Substitutions in an antibody Fv modelled against a Streptomyces ribosome hibernation promoting factor

The most distinctive residue of this site is an arginine near the end of the target's last helix, which the starting antibody surrounds with acidic side chains from all three heavy-chain CDRs. The target is ribosome hibernation promoting factor from Streptomyces, or possibly one domain of it. All structures here are computed, as is the direction of every change in binding, and none has been checked by experiment.

Target sequence: MDYTLDGENVEITDALRAWVGEKLDTLNAGLATDTLSAQVTLKAEGSEHHALGILWVDGVELSAVPAVGPDVHVAVNRLVDKLSAQLRRHTQRMYGRPK

Starting Fv: VH: EVQLVESGGGLVQPGGSLRLSCAASGFTFSNSDMNWVRQAPGKGLEWVGEILVKLYKYTTHYAESVKGRFTISRDDSKNSLYLQMNSLKTEDTAVYYCARDALDYKDVTEGEGGMDPWGQGTTVTVSS VL: DIVMTQTPLSLSVTPGQPASISCKSSQSLEDLYGNKWLNWVLQKPGQSPQRLIYEASKRASGVPDRFSGSGSGTDFTLKISRVEAEDVGVYYCMQDKSEPTFGQGTKLEIK

Modelled complex:
């Protein structure tokens, strides 16, 4: 999927960018790839790492409270879990109701 | 504190109309889908309908038993949910609850799922 | 509509003993992501309903750990490890995978 990745006090290495892309691609299951894009911001504050994500699907913006973890990988995994919950709810609302 | 308070219940004759209100406080009302659920005297819970957030164009869905007679609306500027009930029948006699879908579309946090909170309910009696 | 069937419809339990309530759905309540769209709601005497369990097994805030939910597919269970007097009321399962529907309710009483 198309996504942007920015860091605030976090170095965005090629390895980290690739890993984040793989995690975001898990959100594409069951959806058309041309209707899903993301913006992710990573931030380090002391011993905490924050991951903020915005997801666009079917012209709708989905977002979550920043996920927090002791390292960037944990924070991103938690962010993906939150976005998955919103995305699953989006599909339930759009396609789970008859008529 | 997150709260929902229903009002507008009362006694009405068959064929009549009534409008219920639900006042919300303590959360971002505009970010949550809302439900009406009713309970006839001595009976279980029955979902009446829902209204989605502005993100989903305030789309509404209704239980078959009320479709065409009941209309759900919301006013996000007043943190208020409404149920307009027309062509009332004796079987519409119930306590009516508003209930929040616990997911906040802008601020997903832990503990989001199901219906929470529920209001205290308002009683509608449809009788001759 | 997804039909929700609860058993038993009434349960009388000695304080301190366990209780178990079954809920069966006419269709799977699981989605492609493994979410389980099954909830438990408690209505205490004279009170409005309150959320007890969501996503089949997650306790709502303030719910004691003696309450546990489990299950998958079409079969779900609510267990109370040690029933207390304040647990009396009617327990409903509810699915929200599609248009919400409730089970018939299970009335729990102390004997």

Numbering runs sequentially along each chain, not by an antibody scheme. Antibody residues are labelled heavy or light, and all others belong to the target. The arginine is target Arg93, which forms salt bridges with heavy Asp33, Glu50 and Asp101. Target Arg88, Arg89 and Arg97 extend this basic surface, while Val60 offers a nonpolar spot on a nearby strand. Each design is compared with the parent sequence, meaning the best one so far, and substitutions carry forward only when their design ranks higher.

The first design combines heavy L55Y in CDR-H2 with light P100S in CDR-L3, and it ranks far lower. In the parent sequence, heavy Leu55 rests against target Val60 and light Pro100 grazes target Arg97. The variant cannot be placed reliably, so its contacts are unknown. Tyrosine may crowd the strand, or serine may loosen a loop that proline held in shape, but the two effects cannot be separated.

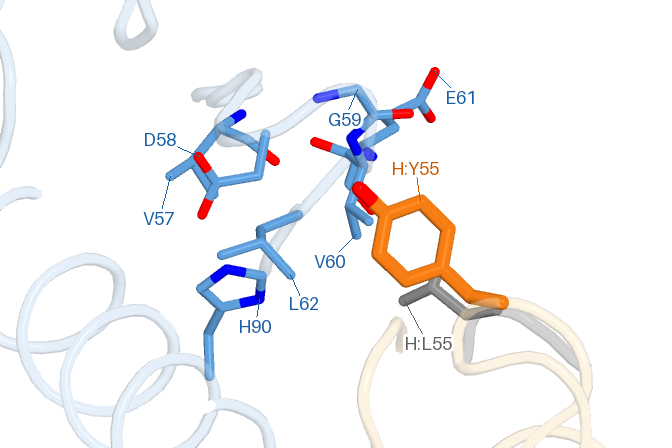
Heavy L55Y laid onto the parent pose near target Val60, Glu61 and Leu62, with the old side chain gray, the new one orange and target residues blue. These views use one predicted model apiece and draw its polar contacts as dashes; the text counts only contacts that most of the models share.

Heavy L55A is predicted to be neutral. Leucine sits against target Val60, whereas the shorter alanine only just reaches it. This suggests that the full leucine contact contributes little, and the parent sequence stays as it is.

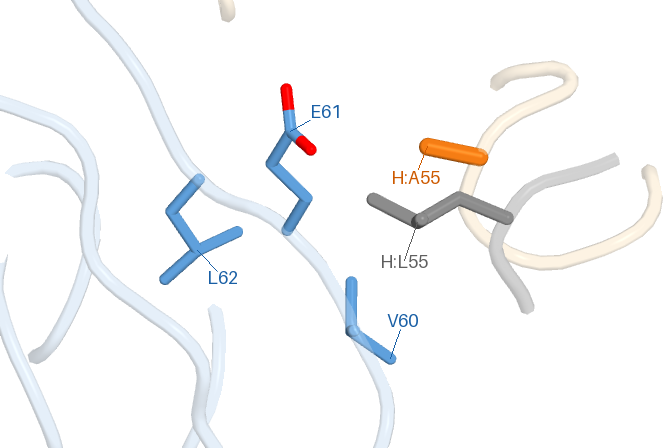
Heavy L55A beside target Val60, Glu61 and Leu62.

With heavy Y56W, one position along CDR-H2, the design is expected to be a much weaker binder. Heavy Tyr56 lies against target His90 and hydrogen bonds to it, while the tryptophan variant has no dependable placement. Tryptophan is still aromatic, but it is larger and lacks the hydroxyl, so either poor fit or a lost hydrogen bond could be responsible.

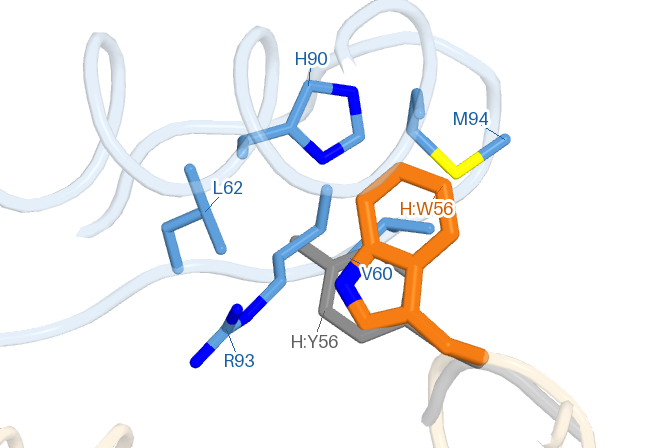
Heavy Y56W laid onto the parent pose, with target Val60, His90, Arg93 and Met94.

Light E99P in CDR-L3 ranks about level with the parent sequence. Glutamate contacts target Pro98, and proline contacts both Pro98 and Arg97. The negative charge therefore seems dispensable despite the nearby arginine, but the wider contact brings no evident gain.

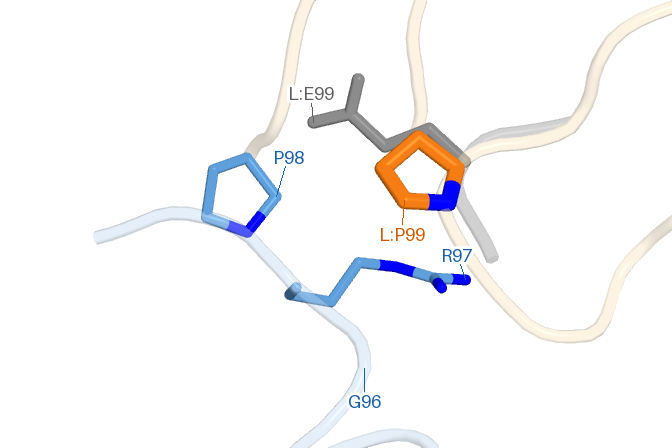
Light E99P next to target Gly96, Arg97 and Pro98.

Light D96N, in the same loop, also leaves predicted binding about the same. Aspartate forms a salt bridge with target Arg89 and a backbone hydrogen bond with target Gln92. Asparagine, similar in shape but uncharged, keeps only the hydrogen bond. The salt bridge may be expendable because heavy Asp101 also pairs with that arginine.

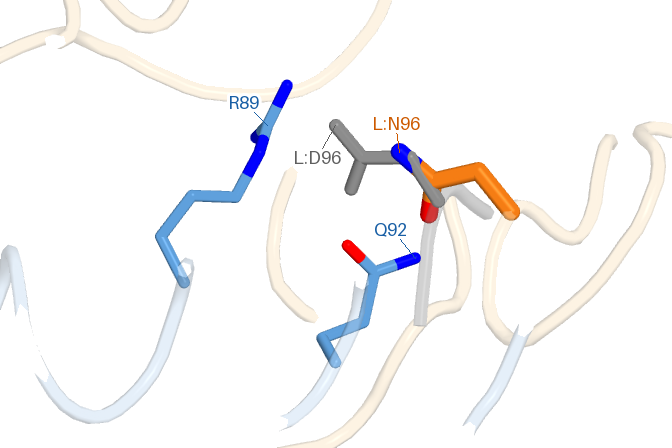
Light D96N with target Arg89 and Gln92.

Pairing heavy D33G in CDR-H1 with light K97R in CDR-L3 makes the antibody far less likely to bind, by the model. In the parent sequence, heavy Asp33 lies against target Arg93 in a salt bridge, while light Lys97 only brushes target Gln92 and Arg97. No trustworthy pose emerges for the variant. Losing an acidic partner of Arg93 is a plausible cause, and glycine also adds flexibility, but the light-chain substitution may share the blame.

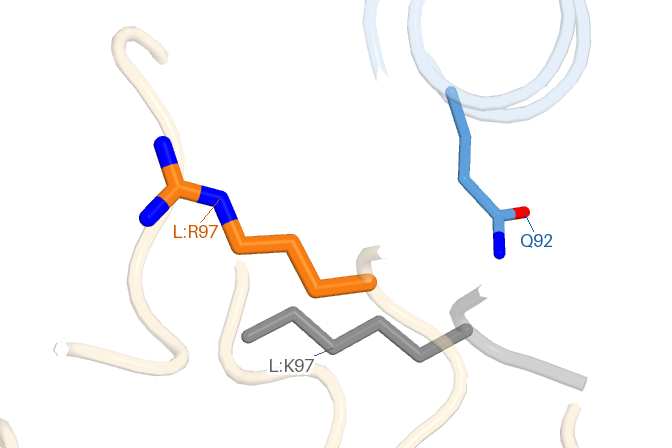
Light K97R near target Gln92.

Light W37L in CDR-L1 is predicted to be neutral. Tryptophan covers target Arg89 and Gln92, whereas leucine meets Arg88 and Gln92. Nearby, light Leu32 gains contact with target Gly30, and light Tyr33 with target Leu87. These adjustments may offset the loss of the large ring. The parent sequence is unchanged.

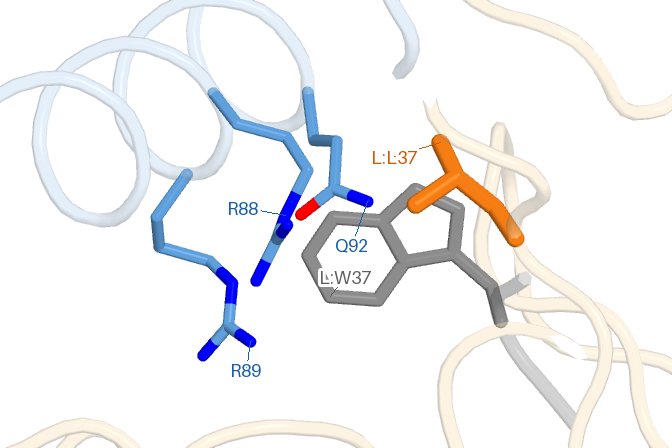
Light W37L among target Arg88, Arg89 and Gln92.

The design carrying heavy D104N in CDR-H3 ranks lower. Heavy Asp104 has no consistent contact with the target, and the variant's position is uncertain, so the contacts do not explain the result. The aspartate might support the loop's shape or attract the basic surface from a distance.

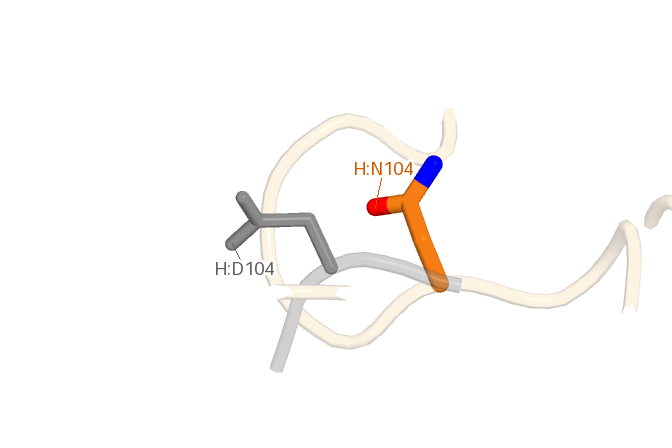
Heavy D104N, with no target residue close enough to be drawn.

Light E99L is predicted to be beneficial and enters the parent sequence. Where glutamate meets only target Pro98, leucine lies against Arg97 as well. A nonpolar side chain suits a proline ring and the hydrocarbon stem of an arginine. Yet proline at light position 99 also removes the charge and reaches the same residues without benefit, so the advantage presumably lies in leucine's particular shape or its less constrained backbone.

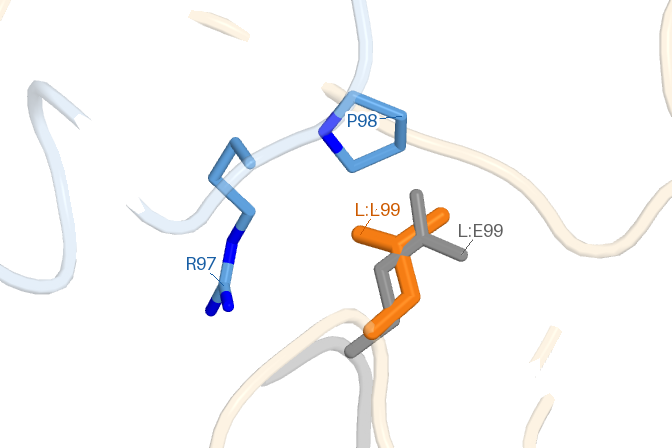
Light E99L beside target Arg97 and Pro98.

Heavy E50D in CDR-H2 together with heavy K106L in CDR-H3 is expected to give a weaker binder. The shorter acid keeps the salt bridge to target Arg97 but no longer nestles against it, and light Ser98 loses its backbone hydrogen bond to that residue. Heavy Lys106 hydrogen bonds to target Ser63 and pairs backbone to backbone with target Val65, whereas leucine merely skims that loop and Gln86. Both regions lose interactions, so either substitution could account for the drop.

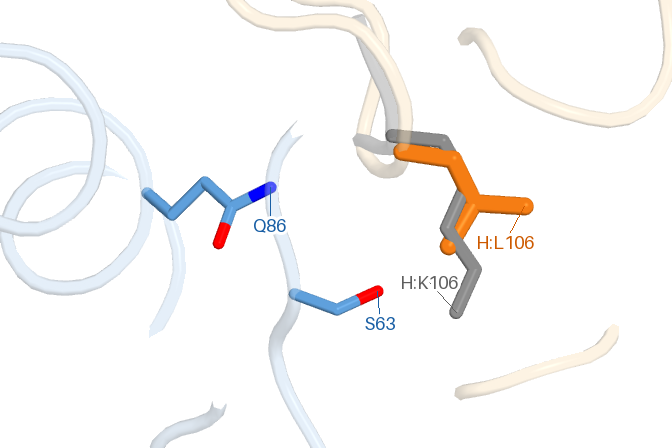
Heavy K106L with target Ser63 and Gln86.

Heavy L103F in CDR-H3 ranks higher and is carried forward alongside light E99L. Leucine contacts target Ala85 and Arg89, and phenylalanine keeps both while adding Gln86. Elsewhere, heavy Val108 gains a backbone hydrogen bond to target Lys82, and light Tyr33 settles against target Arg88. The broad, flat ring probably covers these adjacent turns of the helix more fully than leucine does.

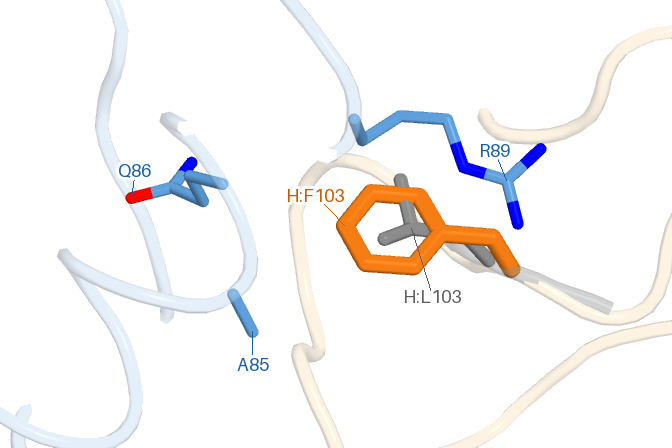
Heavy L103F against target Ala85, Gln86 and Arg89.

Light N35I and light W37L, both in CDR-L1, make the design more likely to bind, by the model, and both join the parent sequence. Isoleucine gives up asparagine's hydrogen bond to target Arg88 but stays against that residue. Leucine keeps tryptophan's contact with target Gln92 and leaves Arg89, which gains a salt bridge from heavy Asp33. Meanwhile, heavy Asp107 parts from target Val65, light Leu99 parts from target Arg97, and light Lys97 loses a backbone hydrogen bond to target Gln92.

With so much lost, the contacts do not clearly explain the gain. Light W37L alone is neutral in the starting sequence, which hints at a role for isoleucine or for the combination. However, the background differs and light N35I is never tested alone, so the credit belongs to the pair.

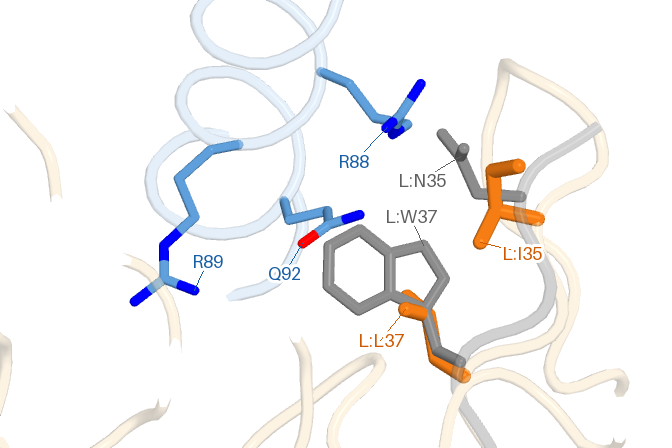
Light N35I and light W37L with target Arg88, Arg89 and Gln92.

Light D31E in CDR-L1 makes little difference to the ranking. Aspartate hydrogen bonds to target Gln92, while the longer glutamate makes only glancing contact with Arg88, Thr91 and Gln92. Light Tyr33 gains contact with target Leu87. The hydrogen bond may be worth little, or the new contact may compensate for it.

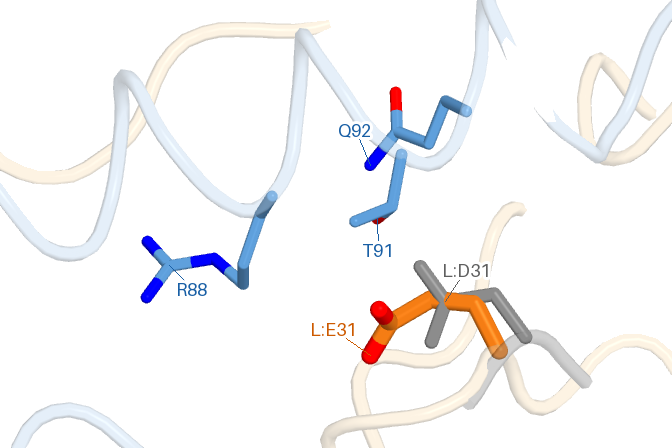
Light D31E near target Arg88, Thr91 and Gln92.

For light Y33F, the prediction is neutral. Both rings lie across target Arg88 and Thr91, and phenylalanine also reaches Leu87. Because the substitution removes only the hydroxyl, that group appears unnecessary here.

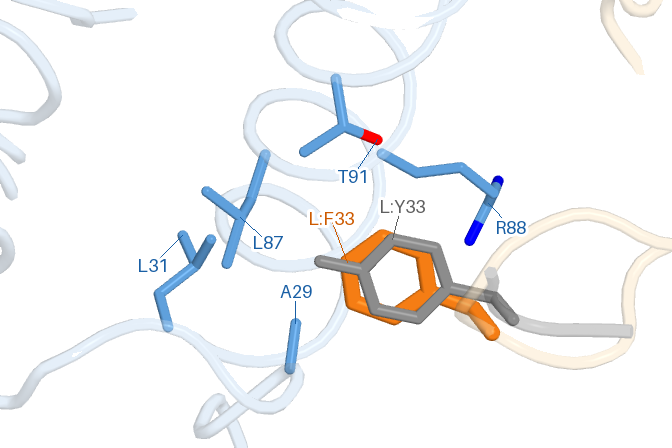
Light Y33F with target Leu87, Arg88 and Thr91.

Combining heavy V108P in CDR-H3 with light Y33F gives a design that ranks about the same as the parent sequence. Proline preserves valine's contacts with target Ala64, Lys82 and Gln86 but loses the backbone hydrogen bond to Lys82, as might be expected of a residue with no amide hydrogen. Light Phe33 again adds target Leu87, and light Leu32 gains target Tyr95. Since light Y33F is neutral alone, the proline seems to be tolerated, though neither substitution is kept.

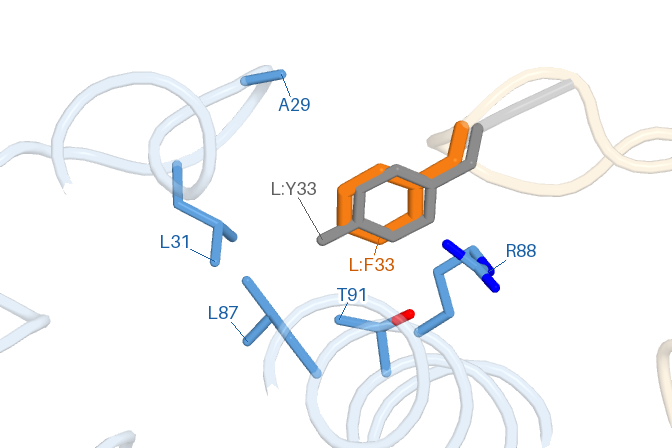
Light Y33F near target Ala29, Leu31, Leu87, Arg88 and Thr91.

Heavy L55D is predicted to be deleterious. Leucine's contact with target Val60 dwindles to a faint touch on Val60 and Glu61. Farther away, heavy Val108 loses its contact with target Ala64 and its backbone hydrogen bond to Lys82, and light Ile35 separates from target Arg88. Alanine is tolerated at heavy position 55 in the starting sequence, so smaller size is an unlikely explanation. More plausibly, a carboxylate is poorly suited to a spot beside nonpolar Val60 and acidic Glu61.

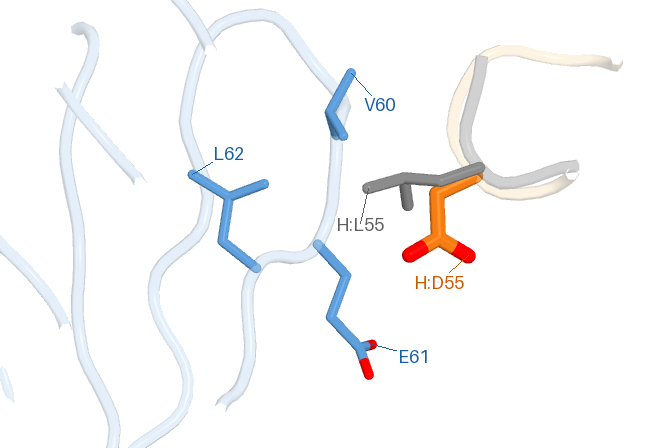
Heavy L55D beside target Val60, Glu61 and Leu62.

With light K97H, the antibody is about as likely to bind as before, by the model. Lysine grazes target Gln92, Gly96 and Arg97, and histidine grazes only the latter two. A side chain so marginal to the interface probably has little to gain or lose from this exchange.

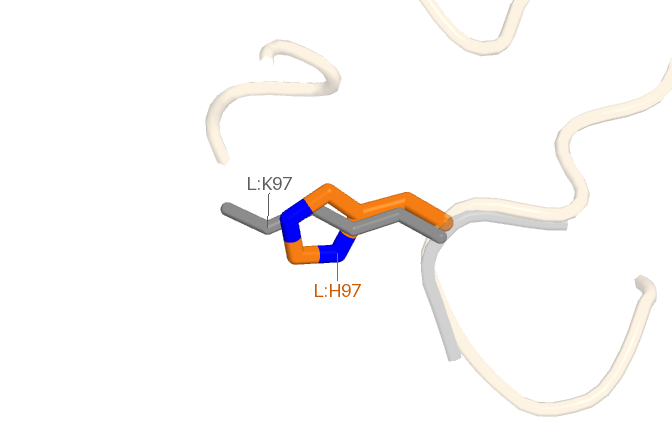
Light K97H, with no target residue near enough to be drawn.

The best design overall is the one that adds light N35I and light W37L to light E99L and heavy L103F. It ranks far higher than the starting antibody, and its interface is predicted with confidence.

Final Fv: VH: EVQLVESGGGLVQPGGSLRLSCAASGFTFSNSDMNWVRQAPGKGLEWVGEILVKLYKYTTHYAESVKGRFTISRDDSKNSLYLQMNSLKTEDTAVYYCARDAFDYKDVTEGEGGMDPWGQGTTVTVSS VL: DIVMTQTPLSLSVTPGQPASISCKSSQSLEDLYGIKLLNWVLQKPGQSPQRLIYEASKRASGVPDRFSGSGSGTDFTLKISRVEAEDVGVYYCMQDKSLPTFGQGTKLEIK

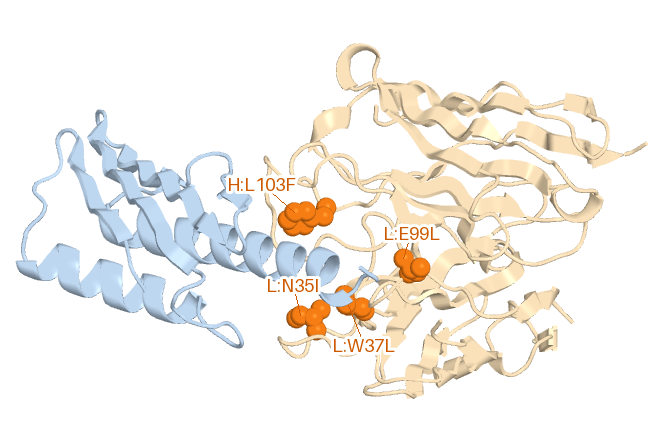
The whole final complex, with the target pale blue, the antibody pale orange and the side chains that differ from the start as orange spheres.

The predictions favor a binder that meets this target's arginines with an acidic centre. Heavy Asp33 and Asp101 pair with target Arg89 and Arg93, and heavy Glu50 pairs with target Arg97. Designs that alter heavy Asp33, or heavy Glu50 and Lys106, rank lower, although each involves two substitutions. Heavy Asp104 is also preferred over asparagine despite lacking a steady contact. Negative charge is not favored everywhere, however: it is dispensable at light position 96 and best avoided at heavy position 55, where leucine or alanine serves.

Around that centre, the predictions favor well-fitted nonpolar side chains: phenylalanine at heavy position 103 over target Ala85 and Arg89, leucine at light position 99 against target Pro98, and isoleucine and leucine together at light positions 35 and 37 beside target Arg88 and Gln92. Extra bulk is no general remedy, since heavy position 56 prefers tyrosine, with its hydrogen bond to target His90, far above tryptophan, and heavy L55Y with light P100S is a combination to avoid. Light positions 31, 33 and 97 and heavy position 108 accept the alternatives tried, so they appear to offer some freedom while the acidic centre and its nonpolar rim are held in place.